# Side-chain replacements in a minibinder against a Parabacteroides outer membrane protein

The surface this binder covers is mostly hydrophobic: a leucine-rich helix at the target's N-terminus, a neighbouring face of beta strands, and nearby loops. The target is an outer membrane protein beta-barrel domain-containing protein from Parabacteroides, and the sequence shown may be one domain of it.

Target sequence: MKKLFVLLILLLSFGRSQAADIEARTGILGGDGWGLQTGAYINFPQSRLFSIQTGLLLHTAGNSFSYGDDWNIDFFVPVYASFHIPLSDKVNLRLNAGAYTGSGESWNLGATAAVGIEVKRFYVGVNYFQNCVNDRDLKLGLSVGYKFTLF

The binder has 73 residues. Its first helix lies against the target's helix, its second meets a loop, and its third touches both helix and strands.

Starting binder sequence: DPEEEEDEDRIIELTIRYYAGEDPVEIIRELLYILVRYMKEGKSPLFQFVLFIILSTLAMRYLAIKFGLLPPN

In silico complex, binder last:
């Protein structure tokens, strides 16, 4: 396991030059019902416009507010190709597309995307998860976020 | 776990060969076979997540280079 973690760090650091950023995001997520999502992401710069973003997203969609006290917390592990497109001096368009795995039974793989507006450190956007193993597992969400500098 | 340690060494070897310029599609396919095996057995979830991130990173770099979004290094 130690060797694999070292490989992971080297691989994600290969983009050179820029420090990684951490983003926290929270919001609502809808699927079979409404729920909450909250997560943390790390951005690993690869070039001027392109980063690899990965992290952990906790969510409750699908075992939602529909029935009282039963809250099931699940998680996604997404990996995004992440792009920063300047719209103005202080506003960027964030485009993310990638894949995810997570909690659940075997073969838990899917596609994910996110589109948002980034104003300085603040983020607002929409995200999407489509499980490729189970064709009914579509989730759509809205989130807000904050970016921390890792220096 | 001896099997996990052998698979760990295999993943490292495949990644080295990827950056050495060997066929990236074949390398990604081999990494996917390892991941699918662990997913079917339902074991070592942390190993699965780390392998998933490595595999996804290499696949995204391959596509980024192919579409001119990242220079080949």
């Amino acid at each position: 396991m130690k060797k694999l973690f070292v490989l992971l760090i080297l691989l994600l650091s290969f983009g050179r030059s820029q420090a990684a950023d951490i983003e926290a995001r929270t919001g609502i997520l809808g699927g079979d019902g409404w729920g909450l999502q909250t997560g943390a992401y790390i951005n690993f710069p690869q070039s001027r416009l392109f980063s690899i973003q990965t992290g952990l997203l906790l969510h409750t969609a699908g075992n939602s507010f529909s029935y009282g006290d039963d809250w099931n917390i699940d998680f996604f592990v997404p990996v995004y190709a992440s792009f920063h497109i300047p719209l103005s001096d202080k506003v960027n368009l964030r485009l993310n597309a990638g894949a995810y795995t997570g909690s659940g039974e075997s073969w838990n793989l899917g596609a994910t995307a996110a589109v948002g507006i980034e104003v300085k450190r603040f983020y607002v956007g929409v995200n999407y998860f489509q499980n490729c193993v189970n064709d009914r597992d579509l989730k759509l969400g809205l989130s807000v976020g904050y970016k921390f500098t890792l220096f | 776990d001896p099997e996990e340690e052998e698979d760990e060494d295999r993943i490292i070897e495949l990644t080295i060969r990827y950056y050495a310029g060997e066929d990236p599609v074949e390398i990604i396919r081999e990494l996917l076979y390892i991941l699918v095996r662990y997913m079917k057995e339902g074991k070592s979830p942390l190993f699965q997540f780390v392998l998933f991130i490595i595999l996804s990173t290499l696949a995204m770099r391959y596509l980024a280079i192919k579409f001119g979004l990242l220079p080949p290094n």

All structures here are computed, and every effect on binding is predicted from them rather than measured. Each mutant is made from the best design so far and compared with it; replacements are carried forward only where stated.

## 1. Ser56 to Leu

Does Ser56 to Leu favour binding or disfavour it?

It is predicted to disfavour it. Ser56, in the binder's third helix, rests against target Val79. Leucine might seem to suit that greasy neighbour, but the mutant cannot be placed reliably, leaving the cause unclear.

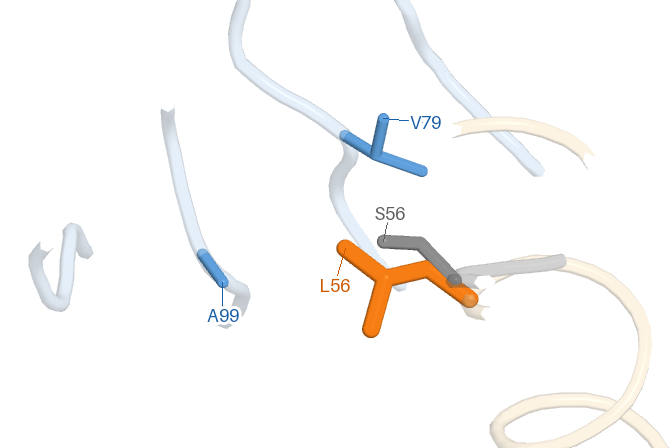
Ser56 to Leu beside target Val79 and Ala99, with the old side chain grey, the new one orange and target residues blue. Dashes in these pictures mark polar contacts in a single prediction; a bond that most other predictions lack is treated as absent in the text.

## 2. Glu8 to Ile

Does Glu8 to Ile give a stronger binder, a weaker one, or no change?

A stronger one, by prediction, and Ile8 is carried forward. In the first helix, Glu8 hydrogen-bonds to the backbone of target Met1, Lys3 and Leu4, whereas isoleucine only grazes the last two. Binder Met39 gains contact with target Trp107, but contacts with target Met1 and Leu11 are lost elsewhere. These shifts do not readily explain the gain.

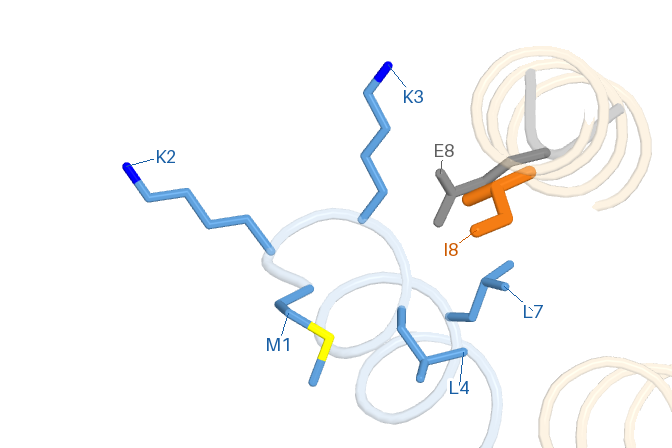
Glu8 to Ile beside target Met1, Lys3 and Leu4.

## 3. Phe52 to Gln

Does binding rise after Phe52 to Gln?

No, predicted binding falls steeply. Phe52 extends from the third helix across target Val79, Ala99, Tyr100, Thr101 and Leu109. The mutant has no dependable placement, perhaps because a flexible amide cannot cover this patch as a flat ring does.

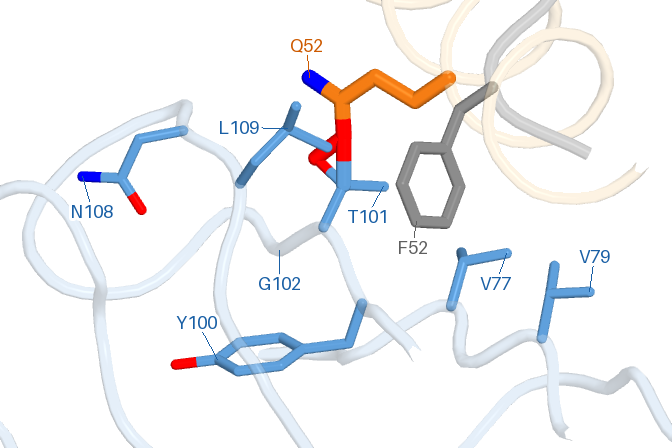
Phe52 to Gln among target Val79, Tyr100, Thr101 and Leu109.

## 4. Lys40 to Leu

Is Lys40 to Leu favourable or unfavourable for binding?

Strongly unfavourable, the prediction says. Either side chain reaches target Trp107 from the second helix, but the mutant loses a hydrogen bond elsewhere, between binder Arg61 and target Gln46. Lysine's positive charge may also suit the tryptophan ring better.

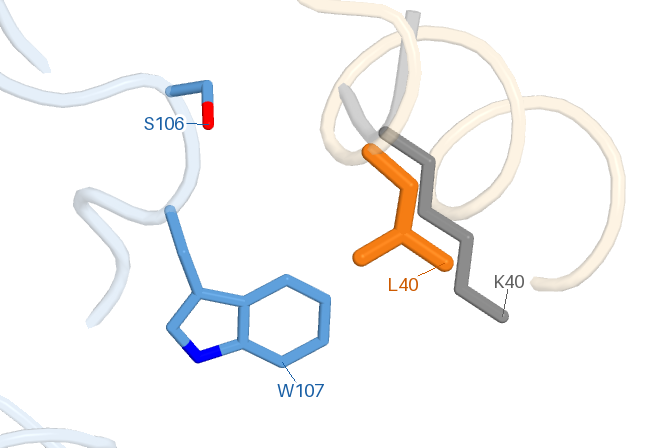
Lys40 to Leu beside target Ser106 and Trp107.

## 5. Leu70 to Val

Where does Leu70 to Val belong: stronger, weaker or unchanged?

Much weaker, as modelled. Leu70, in the binder's closing loop, leans on target Gln46 and Phe50. Valine may be too short to reach them, although this mutant's position on the target is uncertain.

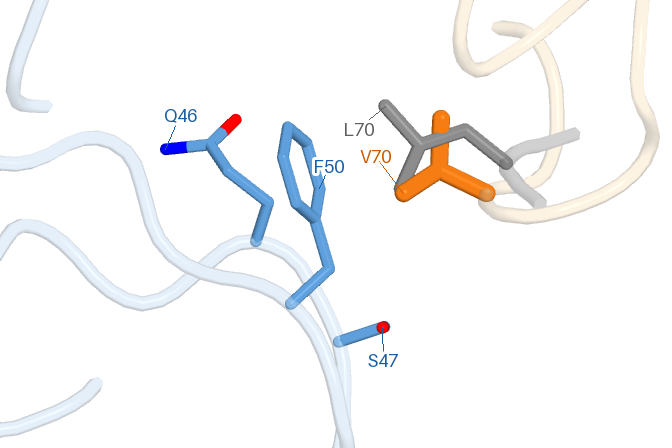
Leu70 to Val near target Gln46, Ser47 and Phe50.

## 6. Ile53 to Arg

Does Ile53 to Arg raise binding?

No, computed binding drops sharply, and no convincing complex emerges. Ile53, in the third helix, sits against target Val77 and Val79, where arginine would probably bury a charge without a partner.

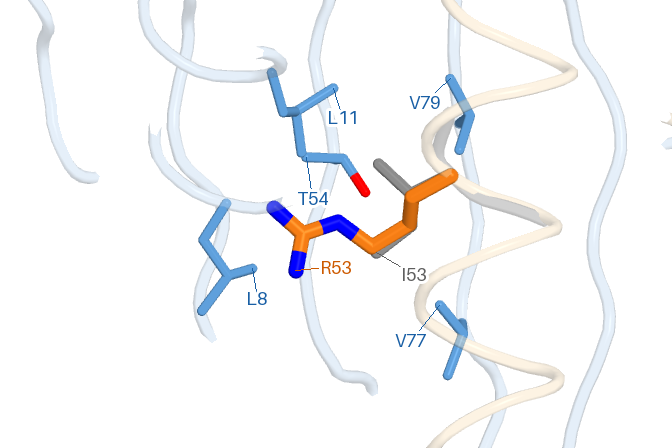
Ile53 to Arg, laid onto the earlier design's pose, near target Leu8, Val77 and Val79.

## 7. Ile54 to Phe

Does Ile54 to Phe help binding or hinder it?

It is expected to hinder it. From the third helix, Ile54 only brushes target Leu7 and Leu11, while phenylalanine presses against target Leu10, Leu11 and Phe14. Other binder residues gain contacts too, so the contacts do not account for the decline.

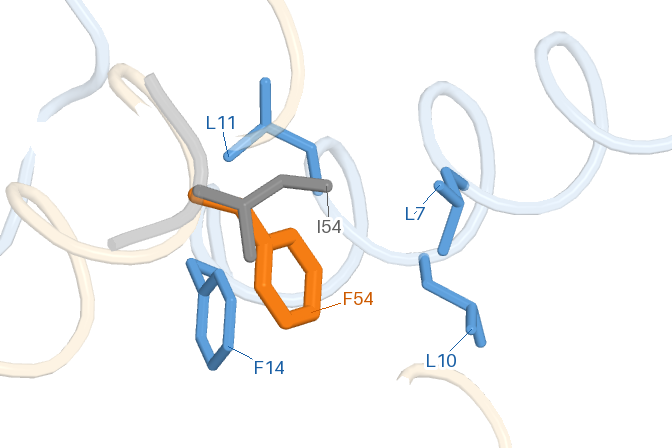
Ile54 to Phe beside target Leu7, Leu10, Leu11 and Phe14.

## 8. Phe52 to Ile

Is the binder stronger, weaker or the same with Phe52 to Ile?

Far weaker in the prediction, with no trustworthy placement. Isoleucine keeps the hydrophobic character but lacks the ring that covers target Ala99, Tyr100 and Thr101, which suggests that shape matters here.

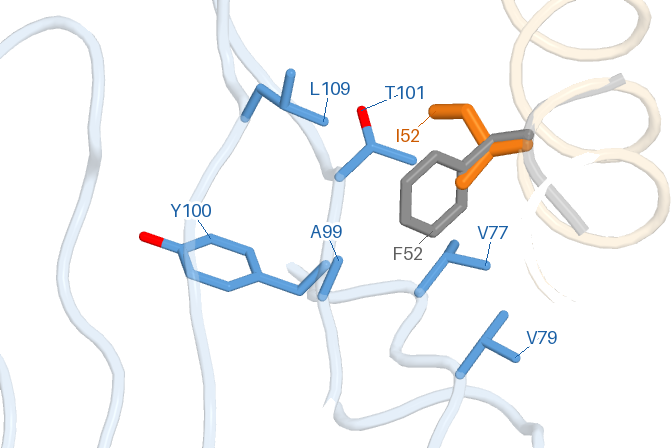
Phe52 to Ile, laid onto the earlier design's pose, near target Val79, Ala99, Tyr100 and Thr101.

## 9. Arg61 to Leu

Does binding increase with Arg61 to Leu?

No, it is predicted to fall. Arg61, in the third helix, touches target Phe14 and hydrogen-bonds to target Gln46. Leucine instead meets target Ile52, which binder Thr57 no longer touches. The missing hydrogen bond is a plausible cause.

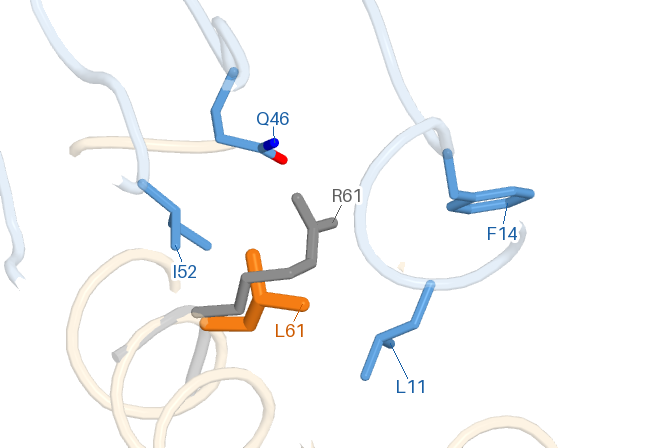
Arg61 to Leu among target Phe14, Gln46 and Ile52.

## 10. Replacements at 8, 12, 52 and 60

Do Ile8 to Glu, Ile12 to Val, Phe52 to Leu and Met60 to Ile together favour binding or disfavour it?

They disfavour it, as computed. In the first helix, Glu8 regains its hydrogen bonds to the target backbone, while the shorter Val12 loosens contact with target Lys3 and Val6. In the third, Leu52 keeps only target Tyr100 and Thr101, and Ile60 trades target Val79 and Tyr80 for Phe50 and Ile52. Thinner coverage of the strands may matter, but no single replacement can be blamed.

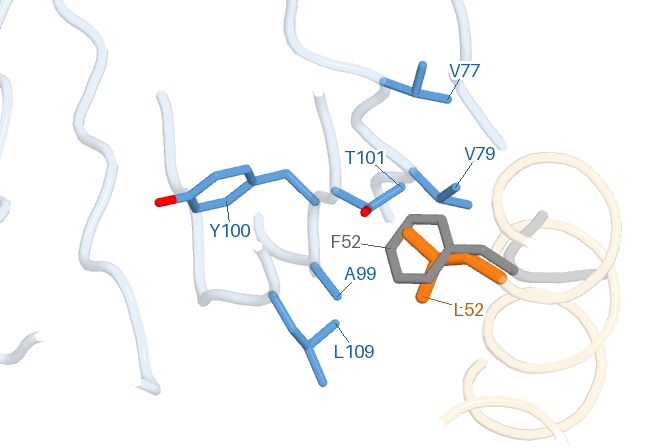
Phe52 to Leu near target Val79, Tyr100 and Thr101.

## 11. Phe52 to His

Which describes Phe52 to His: stronger binder, weaker binder or no change?

A stronger binder is predicted, and His52 joins Ile8 in the best design so far. Histidine gives up target Leu109, keeps the ring's other contacts, and hydrogen-bonds to the backbone of target Val77. It seems to combine a suitably flat shape with a well-placed polar atom.

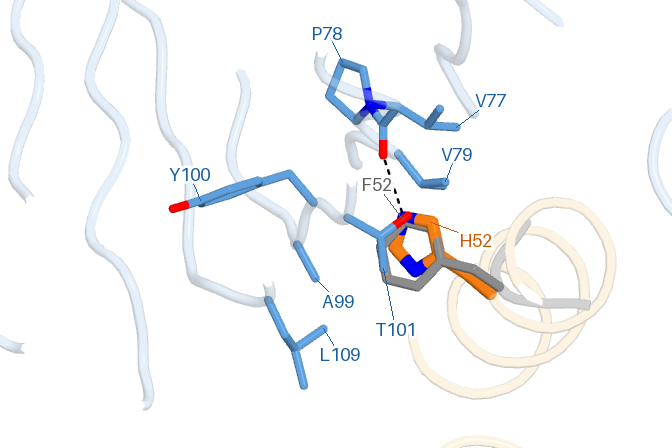
Phe52 to His among target Val77, Val79, Tyr100 and Thr101.

## 12. Ser56 to Leu alongside His52

With His52 present, does Ser56 to Leu favour binding or disfavour it?

It heavily disfavours predicted binding. Serine still touches target Val79, and the leucine mutant again lacks a reliable placement, so its contacts offer no explanation.

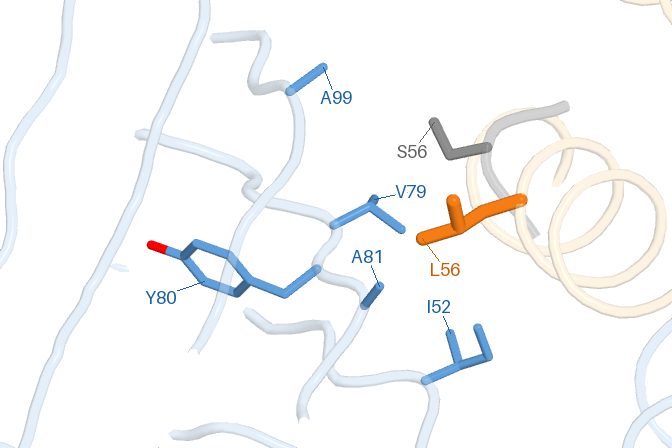
Ser56 to Leu near target Val79, Ala81 and Ala99.

## 13. Arg61 to Ser

Does Arg61 to Ser leave the binder stronger, weaker or unchanged?

Much weaker, by prediction, and the arrangement of the complex becomes uncertain. Serine can form hydrogen bonds, but is probably too short to replace arginine's bond to target Gln46.

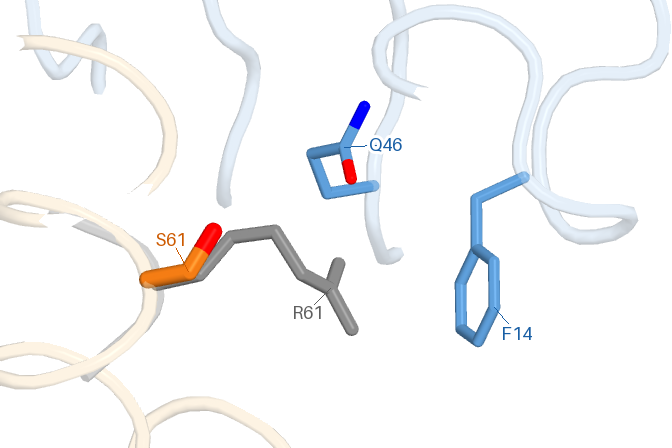
Arg61 to Ser beside target Phe14 and Gln46.

## 14. Ile12 to Met

Does binding rise after Ile12 to Met?

No, modelled binding stays about level, and Ile12 remains. Both side chains lie against target Lys3, so this first-helix position appears to accept either hydrophobic shape.

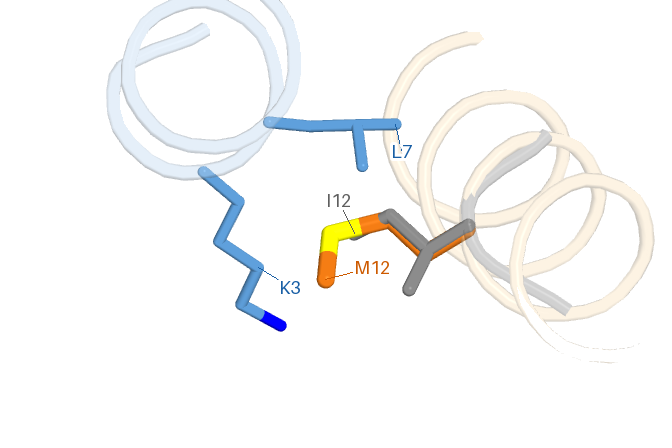
Ile12 to Met beside target Lys3 and Leu7.

## 15. Arg61 to Lys

Does Arg61 to Lys work for binding or against it?

Strongly against it, in the prediction. Lysine gives up the hydrogen bond to target Gln46, bonds to the backbone of target Leu11 and touches target Ile52. Binder Val50 also loses target Leu8. Positive charge alone seems no substitute for arginine's reach and forked tip.

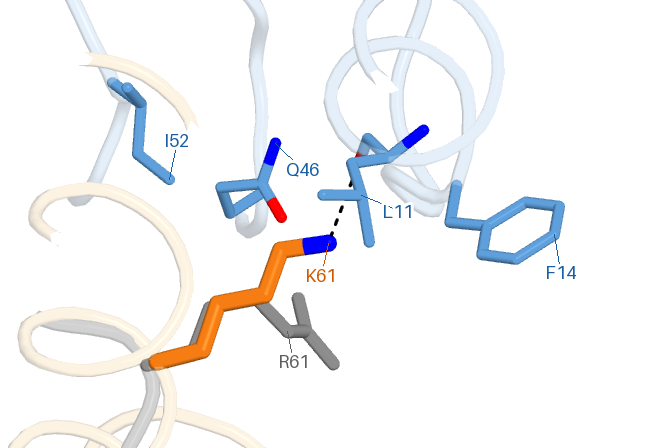
Arg61 to Lys among target Leu11, Gln46 and Ile52.

## 16. Ile53 to Arg alongside His52

With His52 present, is Ile53 to Arg strengthening, weakening or neutral?

It is predicted to be severely weakening, again without a credible placement. Ile53 here contacts target Leu8, Val77 and Val79, bridging helix and strands at an oily junction that probably cannot accommodate a charge.

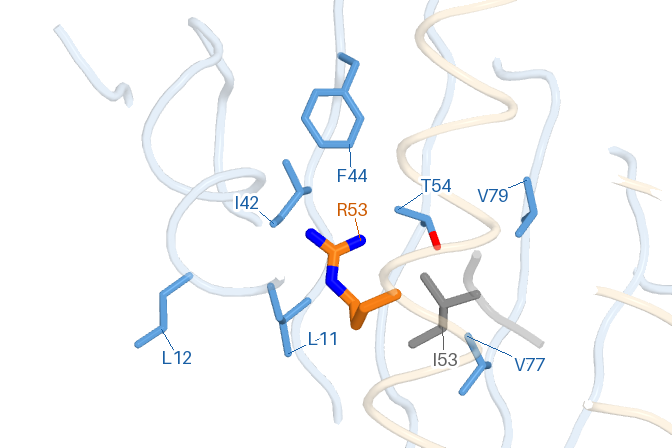
Ile53 to Arg near target Leu11, Thr54, Val77 and Val79.

## 17. Replacements at 46, 54, 58 and 60

Does binding climb with Leu46 to Val, Ile54 to Met, Leu58 to Phe and Met60 to Val?

No, computed binding falls. All lie in the third helix. Val46 only skims target Met1 and Phe5, which leucine covers, and Met54 loses target Leu11 while Phe58 keeps it. Val60 gains target Phe50 but loses Val79 and Tyr80. The shorter valines may cost useful packing, though the effects cannot be separated.

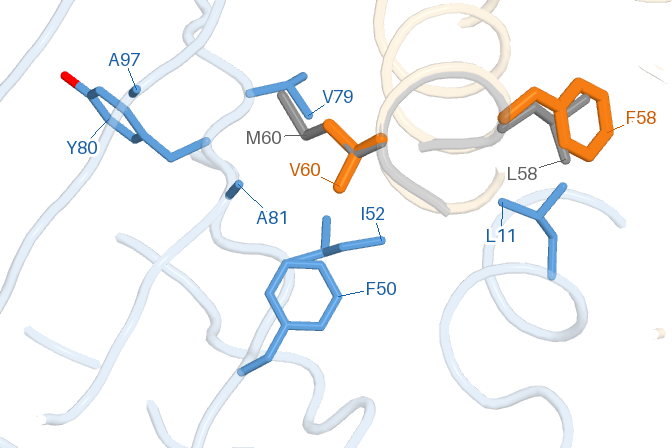
Met60 to Val and Leu58 to Phe near target Leu11, Phe50, Ile52 and Ala81.

## 18. Replacements at 8, 19, 35 and 56

Do Ile8 to Glu, Tyr19 to Met, Leu35 to Tyr and Ser56 to Leu together favour binding or disfavour it?

They are predicted to favour it, and all are kept. Glu8 adds hydrogen bonds to the backbone of target Met1 and Leu4, while Met19, also in the first helix, preserves tyrosine's contacts with target Leu11 and Phe14. In the second helix, Tyr35 reaches target Leu109, where leucine has no steady contact. Leu56 covers target Ala99 as well as Val79, and binder His52 withdraws from that valine.

Leu56 fares poorly alone, and Ile8 beats Glu8 in isolation, so their effects may depend on their surroundings or be outweighed here. The credit belongs to the combination.

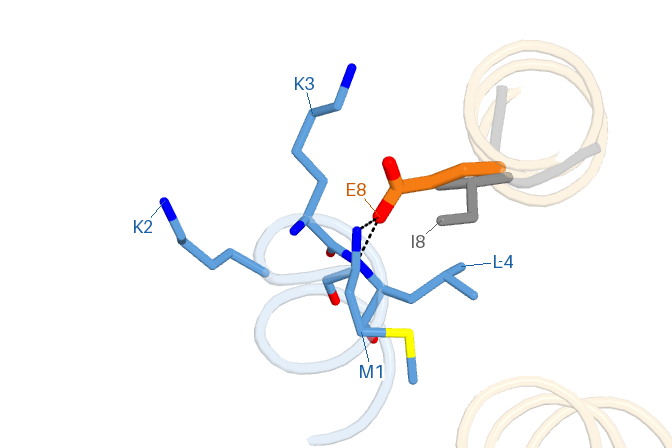
Ile8 to Glu beside target Met1, Lys2, Lys3 and Leu4.

## Which design is best overall?

Mutant 18 is, with a confidently modelled interface and far better predicted binding than the start. Its net replacements are Tyr19 to Met, Leu35 to Tyr, Phe52 to His and Ser56 to Leu.

Final binder sequence: DPEEEEDEDRIIELTIRYMAGEDPVEIIRELLYIYVRYMKEGKSPLFQFVLHIILLTLAMRYLAIKFGLLPPN

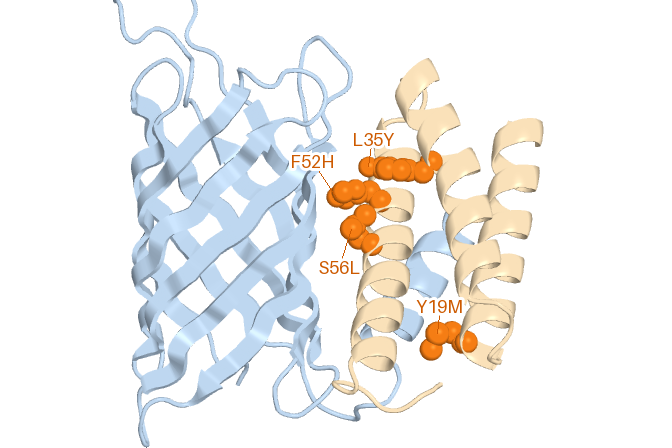
The whole final complex, with the target pale blue, the binder pale orange and side chains that differ from the start as orange spheres.

## What does this target want from a binder?

The predictions favour a largely hydrophobic third helix spanning the target's helix and strands, with a few precisely placed polar groups. On the binder, they favour a flat ring at 52, preferably histidine bonding to the backbone of target Val77; a nonpolar side chain such as isoleucine at 53; and arginine at 61, reaching target Gln46. Beyond that helix, they prefer binder Lys40 against target Trp107 and binder Leu70 against target Phe50, while position 12 takes isoleucine or methionine.

They disfavour arginine at 53, glutamine or isoleucine at 52, phenylalanine at 54, leucine at 40, and shorter side chains at 61 or 70. Leucine at 56 is favoured only as part of the set with Glu8, Met19 and Tyr35, and is best avoided as a lone replacement.